Engineer: The target is a DUF4259 domain-containing protein from Nocardioides: MSVWGTGAFENDEAAAWCDELDDHADPGDFAVRTLRTGDTPGRVVAAASWLAAGVPGVAEPVDGPSTPPITPDAETADAAVEALGAVLTDEPWFGQWADPAERAAARAYVRSVIETWETTIG

The starting antibody Fv, numbered sequentially along each chain, is: VH: EVQLVESGGGLVQPGGSLRLSCAASGYTFSSGRINWVRQAPGKGLEWVGRINAKFELKQYSGKFKGRFTISADTSKNTAYLQMNSLRAEDTAVYYCARKYHIGNTVKDVWGQGTLVTVSS VL: DIQMTQSPSSLSASVGDRVTITCRSSQSKNEGINISFLEWYQQKPGKAPKLLIYKENKLQSGVPSRFSGSGSGTDFTLTISSLQPEDFATYYCFQIEPHGATFGQGTKVEIK

This is the structural model for those sequences.
Amino acid sequence: MSVWGTGAFENDEAAAWCDELDDHADPGDFAVRTLRTGDTPGRVVAAASWLAAGVPGVAEPVDGPSTPPITPDAETADAAVEALGAVLTDEPWFGQWADPAERAAARAYVRSVIETWETTIG
Amino acid sequence: EVQLVESGGGLVQPGGSLRLSCAASGYTFSSGRINWVRQAPGKGLEWVGRINAKFELKQYSGKFKGRFTISADTSKNTAYLQMNSLRAEDTAVYYCARKYHIGNTVKDVWGQGTLVTVSS
Amino acid sequence: DIQMTQSPSSLSASVGDRVTITCRSSQSKNEGINISFLEWYQQKPGKAPKLLIYKENKLQSGVPSRFSGSGSGTDFTLTISSLQPEDFATYYCFQIEPHGATFGQGTKVEIK
């Protein structure tokens, strides 16, 4: 598994997820299932970030899928926070960034997506 | 019924320290964020900071960086605001506040506030 | 930190008047997902603030429909379509982001 940055779509898991999303007949449902099934960390972060870009009031779209984000359901925030919380405990995932500064940035990015979802609910 | 109750306010000398508590009842303190907000007498509202207790994520207004620390104890359903190196301008009523959802309904909960007076 | 400029600082109006309060935020530079929500609060003397509007334009439960919010980006407006005696209060905008939040300076509304 390769990583080339600390953002949501700068790793092989996310890239594969984007391709699957772009081919899916129901991309919103696919993204929510990614969160609910406890998928691998790169896929969870990609799904949570893509769905967050569909929240009304988002200033800019994120890089990644060609498919435009959809407005997420009210229940999506809880699923995202739970799934992202599990990513924070996945030490092997963060170990892919050899540089300690990049590893810290990768963790900070996941925390920022959690706070993004928390901001949508309060 | 969800309630927030602040406590720990009082009179303190400049340079002193004080810890405020925000005790929650009627729900578990496990998710979401608690905000600290202050209001000096006759002045406007000022956001101090907040904590996401479950993940121990904290943010502060730049005005208070380094002097104020927010923490939480989820086992006690309580958030804390530790204030150090207090100054006269820190005299204010301090509130804790939280929004949360029940289905599509938003709940907005504020405590009654606790007064901190910093005076010689 | 985001700067919030609220105007006017105070106003006087008669019962039945249409009242408009504006709030402007400075833009903040952010990497990743940019999300920001604007809320409006009412505060009466000796009381904690009360949420009126969340997510720019959504009316909080129990708040009269004469209150409405509008705007996007950096410019936001609270409107009271027909001012009532109980609307005497100070109003604040509040911007919430993943990395922090900021209140406006407040607008005191006095009823003649």

Analyst: Nothing here has been made or assayed; all structures and binding effects are predictions.

Engineer: Assess whether heavy-chain R33->T with light-chain I33->L damages binding.

Analyst: It does; predicted binding suffers badly. In CDR-H1, R33 forms a salt bridge with target E115, hydrogen-bonds to T119 and rests against E118. In CDR-L1, I33 contacts target S49, A52 and V62. The variant has no reliable pose; losing arginine's charge and reach is a plausible cause, though neither change is isolated.

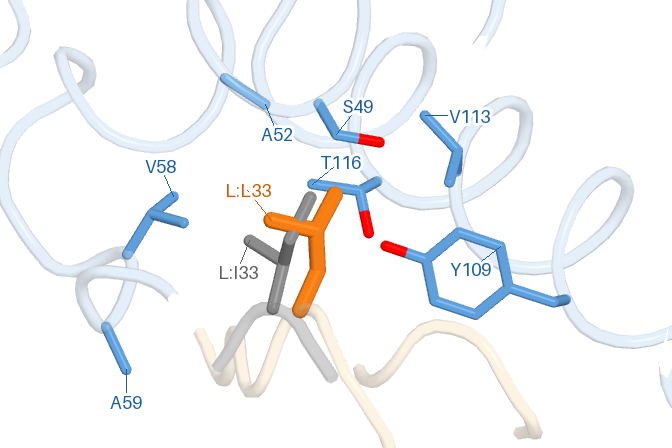
Light-chain I33->L near target S49, A52 and V58, with the old side chain gray, the new one orange and the target blue. The close-ups each come from a single predicted structure, whose polar contacts are dashed; a bond that most other predictions lack is treated as absent in the text.

Engineer: Could heavy-chain R33->F with R50->D boost predicted affinity?

Analyst: No, it is predicted to reduce binding sharply. R50, in CDR-H2, only grazes target E115, but the pair removes two positive charges near that glutamate and adds a negative one. No dependable complex emerges.

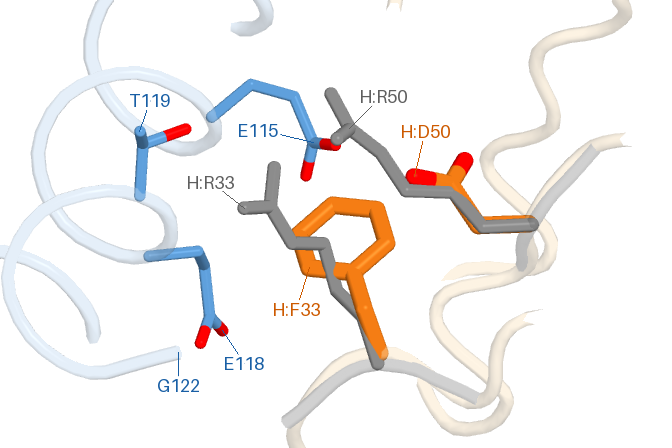
Heavy-chain R33->F and R50->D, overlaid on the earlier pose, near target E115, E118 and T119.

Engineer: Would you expect heavy-chain L57->D with light-chain I35->Q to help engagement?

Analyst: No, it is expected to hinder it severely. L57, in CDR-H2, lies against target R111 and E115; I35, in CDR-L1, against V58 and T116. The pose becomes uncertain, perhaps because polar groups replace hydrophobic packing.

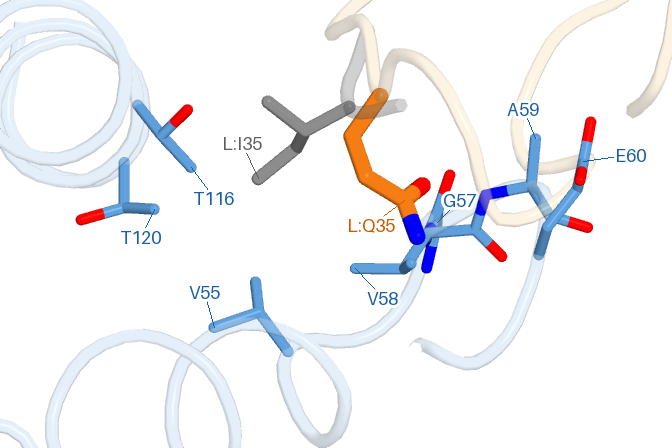
Light-chain I35->Q, overlaid on the earlier pose, near target V58 and T116.

Engineer: Does light-chain F37->L represent an improvement?

Analyst: No, a predicted regression. This CDR-L1 ring covers target T119 and T120, while leucine reaches only T119, suggesting the site needs a broader side chain. Heavy-chain Q59 also loses its hydrogen bond to target E115.

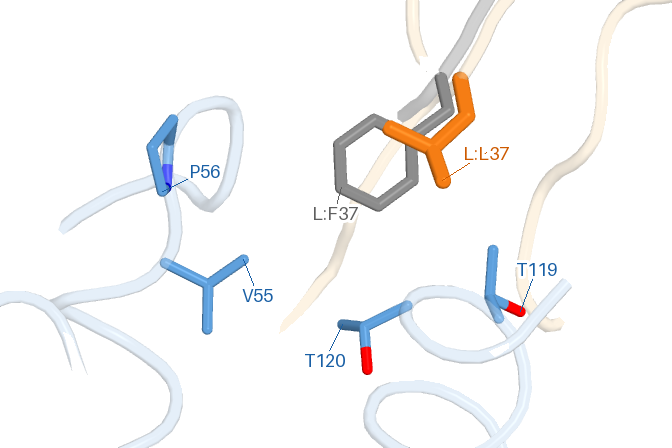
Light-chain F37->L near target T119 and T120.

Engineer: Claim: heavy-chain G32->R with Q59->R beats the current lead. Agree or disagree?

Analyst: Disagree; it is predicted to bind far worse. G32, in CDR-H1, just brushes target E118, and Q59, in CDR-H2, hydrogen-bonds to E115. Arginines might seem to suit those glutamates, yet no credible pose results. Crowding is one possibility.

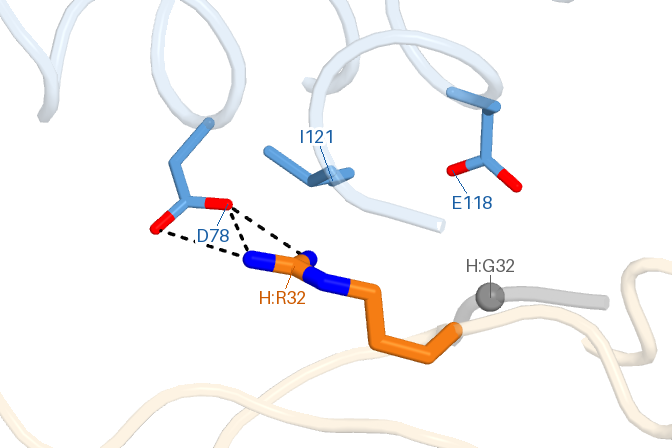
Heavy-chain G32->R near target D78, E118 and I121.

Engineer: Assess whether heavy-chain Q59->K with light-chain S36->T damages binding.

Analyst: It does; modelled binding falls steeply, with no settled pose. Lysine replaces Q59's neutral hydrogen bonding to target E115 with a charged group, while S36, in CDR-L1, has no consistent target contact to lose. The contacts don't reveal which change matters.

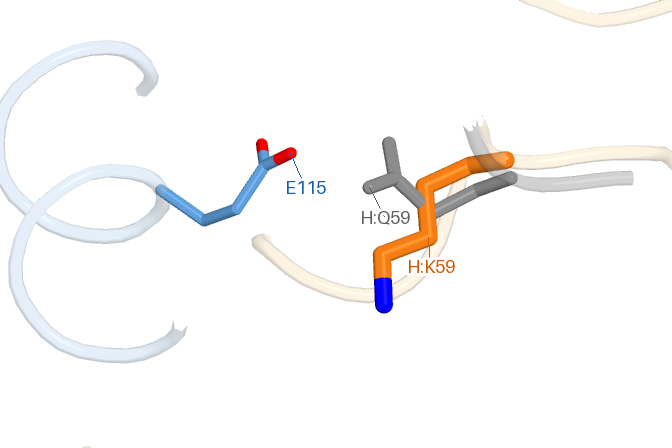
Heavy-chain Q59->K near target E115.

Engineer: Could heavy-chain R50->D alone boost computed affinity?

Analyst: No, computed binding weakens greatly, and the pose is unresolved. Although R50 hardly meets target E115, aspartate there probably repels the glutamate. A marginal contact can still be sensitive to charge.

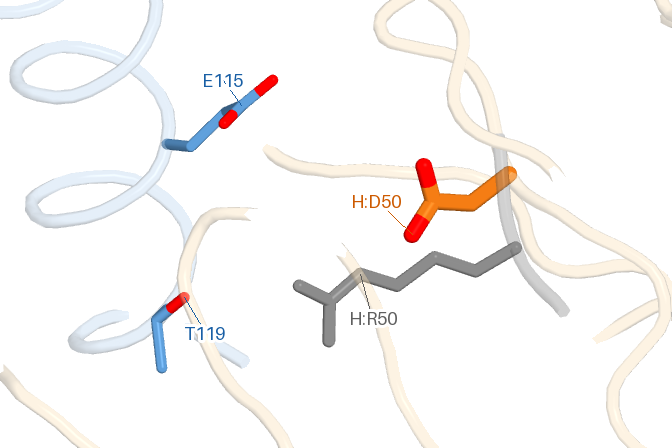
Heavy-chain R50->D near target E115 and T119.

Engineer: Would you expect light-chain F37->H with K55->T to help?

Analyst: No, it is expected to hinder engagement considerably. A smaller, polar ring replaces the one covering target T119 and T120, and threonine is probably too short for the hydrogen bond that K55, in CDR-L2, makes to the T120 backbone. No trustworthy pose remains.

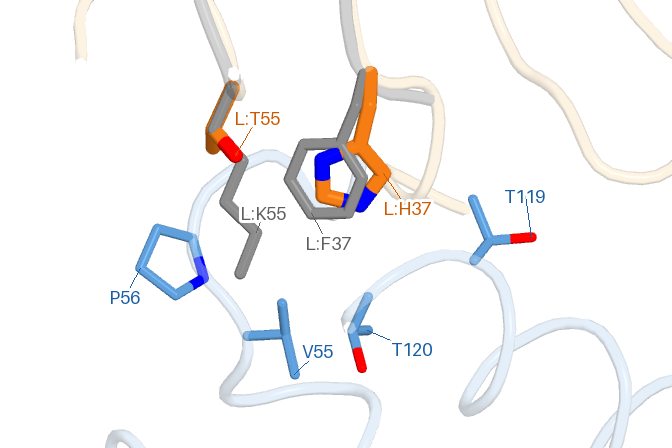
Light-chain F37->H and K55->T, overlaid on the earlier pose, near target T119 and T120.

Engineer: Is heavy-chain L57->I an improvement?

Analyst: Yes, a predicted improvement. Isoleucine keeps the contacts with target R111 and E115 and adds I114, so its branching seems to fit this helix better. Heavy-chain Q59 loses its bond to target E115, and heavy-chain K99 its packing against G122, but this becomes the current lead.

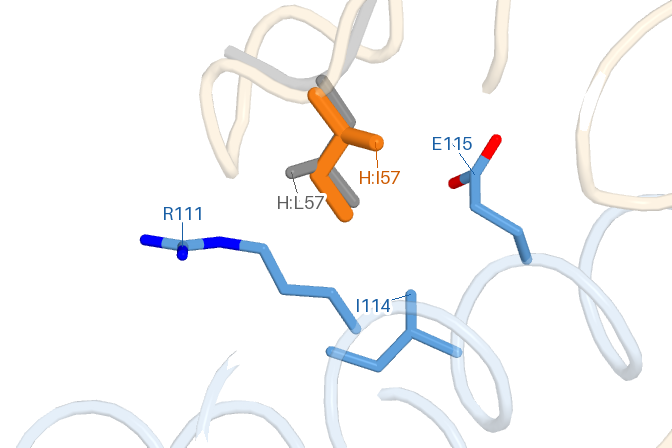
Heavy-chain L57->I near target R111, I114 and E115.

Engineer: Claim: heavy-chain R50->D with light-chain I35->L beats the current lead. Agree?

Analyst: Disagree; expected binding is far worse, without a convincing pose. I35 now touches target V58, T116 and T119, but aspartate near target E115 was already damaging alone, so we learn little about leucine.

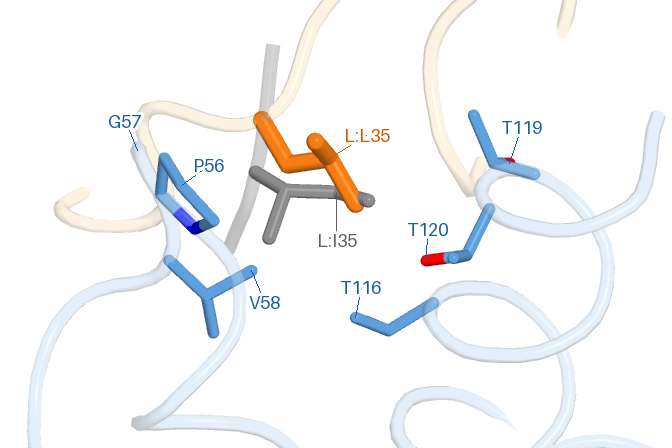
Light-chain I35->L near target V58, T116 and T119.

Engineer: Assess whether light-chain I35->G with F37->G damages binding.

Analyst: It does; computed binding drops heavily, and no firm pose is found. Glycines remove the side chains covering target V58, T116, T119 and T120, and may also loosen CDR-L1.

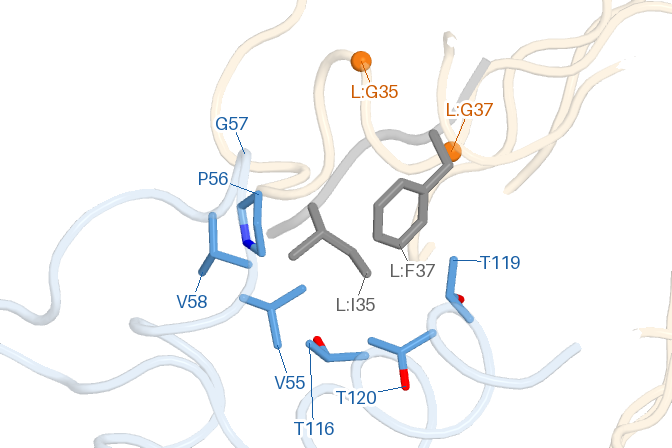
Light-chain I35->G and F37->G, overlaid on the earlier pose, near target V58, T116, T119 and T120.

Engineer: Could heavy-chain Q59->L with light-chain P98->F boost modelled affinity?

Analyst: No, it is predicted to lower it substantially. L59 only skims target E115, as Q59 now does. In CDR-L3, P98 sits against target E115 and T116; phenylalanine trades T116 for S112. The ring may be too bulky, but that contact shift hardly explains so large a loss.

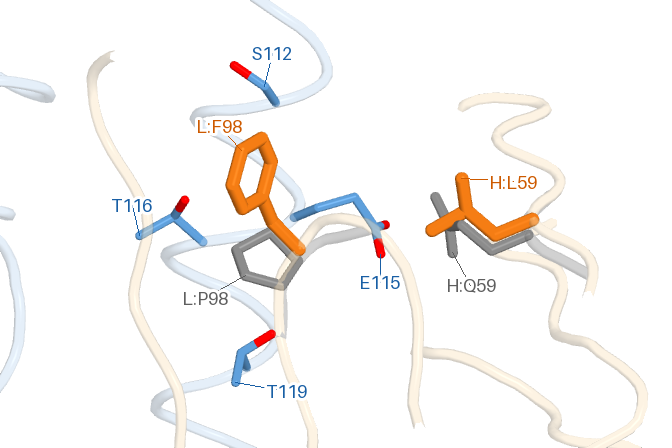
Light-chain P98->F and heavy-chain Q59->L near target S112, E115 and T116.

Engineer: Would you expect light-chain I33->L with P98->T to help?

Analyst: Yes, it is expected to help. T98 keeps proline's contacts, adds target S112 and hydrogen-bonds to T116, as a small hydroxyl-bearing residue can. L33 retains target S49 and V58, exchanges A52 for A53 and V113, and meets T116 through a backbone hydrogen bond instead of packing. Heavy-chain R50 gains a salt bridge to target E115, and heavy-chain H101 a hydrogen bond to the I121 backbone. The credit can't be divided; both changes enter the current lead.

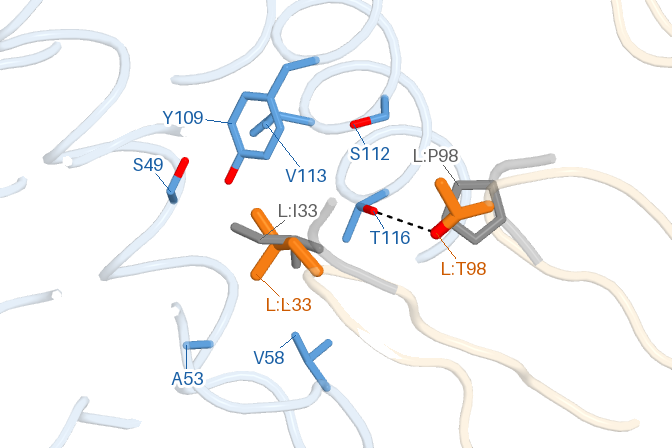
Light-chain I33->L and P98->T near target S49, A53, V58, S112, V113 and T116.

Engineer: Does heavy-chain R33->L with light-chain I96->L represent an improvement?

Analyst: No, a large predicted regression. Leucine at heavy-chain 33 keeps only target E118, losing E115 and T119. Heavy-chain R50 and N52 also release target E115, and H101 loses its bond to I121. In CDR-L3, L96 keeps isoleucine's contact with target T119 and adds G122. CDR-L1 gains contacts too, but these apparently can't replace the polar network.

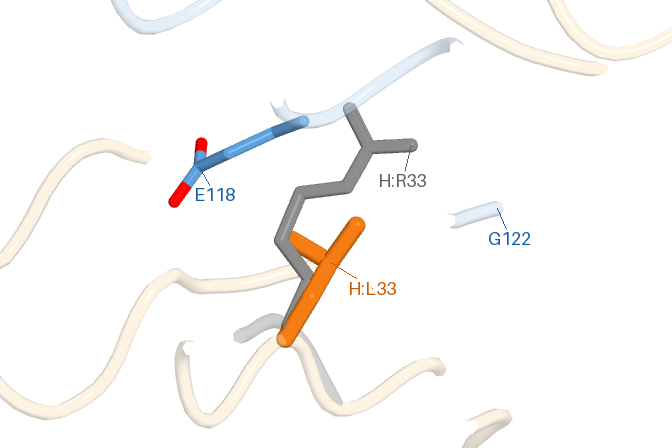
Heavy-chain R33->L, with the earlier binder overlaid on the new pose, near target E118 and G122.

Engineer: Claim: heavy-chain R33->I alone beats the current lead. Agree?

Analyst: Disagree; it is predicted to bind far worse and has no secure pose. Isoleucine can form neither the salt bridge to target E115 nor the hydrogen bond to T119, which likely also explains the earlier losses at this position.

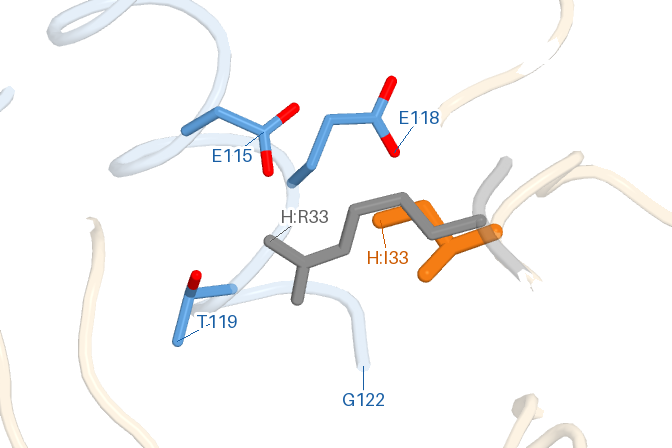
Heavy-chain R33->I near target E115, E118 and T119.

Engineer: Assess whether light-chain G32->P with F37->Y damages binding.

Analyst: It doesn't; predicted binding improves, and both changes are kept. Tyrosine preserves the aromatic cover over target T119 and T120. In CDR-L1, P32 brushes target A59, as glycine did, and also P61. Light-chain L33 and N34 gain backbone hydrogen bonds with the target's A59 backbone, while I35 loses contact with target V55. Proline may steady the loop, though neither change is isolated.

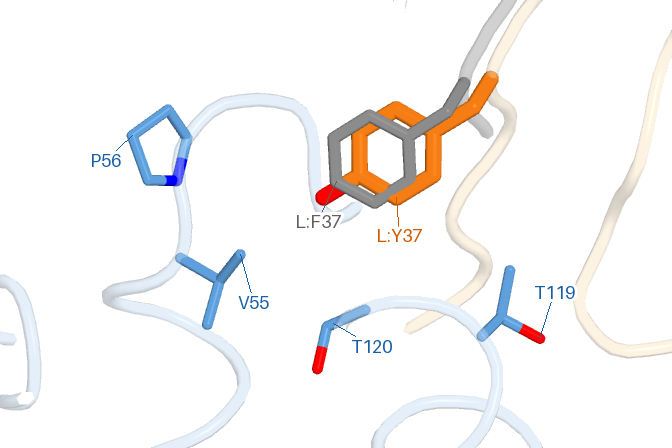
Light-chain F37->Y near target V55, P56, T119 and T120.

Engineer: Which design is best overall?

Analyst: That one, with a confident modelled interface and far better predicted binding than the start. It carries heavy-chain L57->I and light-chain G32->P, I33->L, F37->Y and P98->T: VH: EVQLVESGGGLVQPGGSLRLSCAASGYTFSSGRINWVRQAPGKGLEWVGRINAKFEIKQYSGKFKGRFTISADTSKNTAYLQMNSLRAEDTAVYYCARKYHIGNTVKDVWGQGTLVTVSS VL: DIQMTQSPSSLSASVGDRVTITCRSSQSKNEPLNISYLEWYQQKPGKAPKLLIYKENKLQSGVPSRFSGSGSGTDFTLTISSLQPEDFATYYCFQIETHGATFGQGTKVEIK

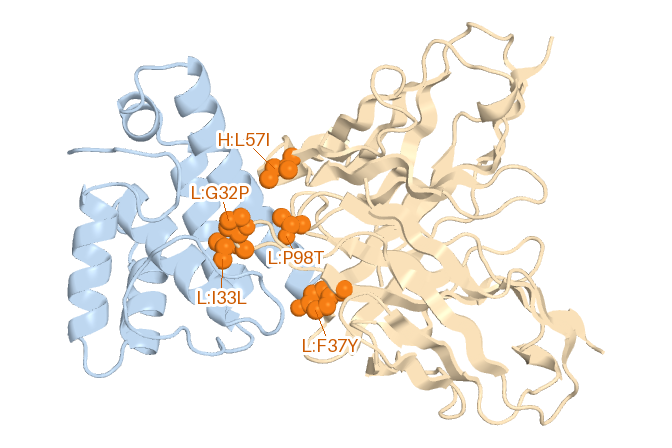
The final complex, with the target pale blue, the binder pale orange and the changed side chains as orange spheres.

Engineer: What does this target want from a binder?

Analyst: The predictions favor a polar grip on its C-terminal helix. Heavy-chain R33 and R50 pair with target E115, and N52 hydrogen-bonds to E115 and E118. Beside them, heavy-chain F55 and I57 supply hydrophobic packing around target I114. Heavy-chain K99 and H101 and light-chain K55 bond to the target backbone from T120 to G122.

On the light chain, they favor aliphatic residues at 33 and 35 against target V58, a loop backbone that pairs with target A59, a large aromatic at 37 over target T119 and T120, and a small polar residue at 98 beside target T116.

They disfavor replacing heavy-chain R33, putting an acid at heavy-chain 50 or shrinking light-chain 37. Extra positive charge at heavy-chain 32 or 59 and bulk at light-chain 98 also look unpromising, though that evidence comes only from paired changes.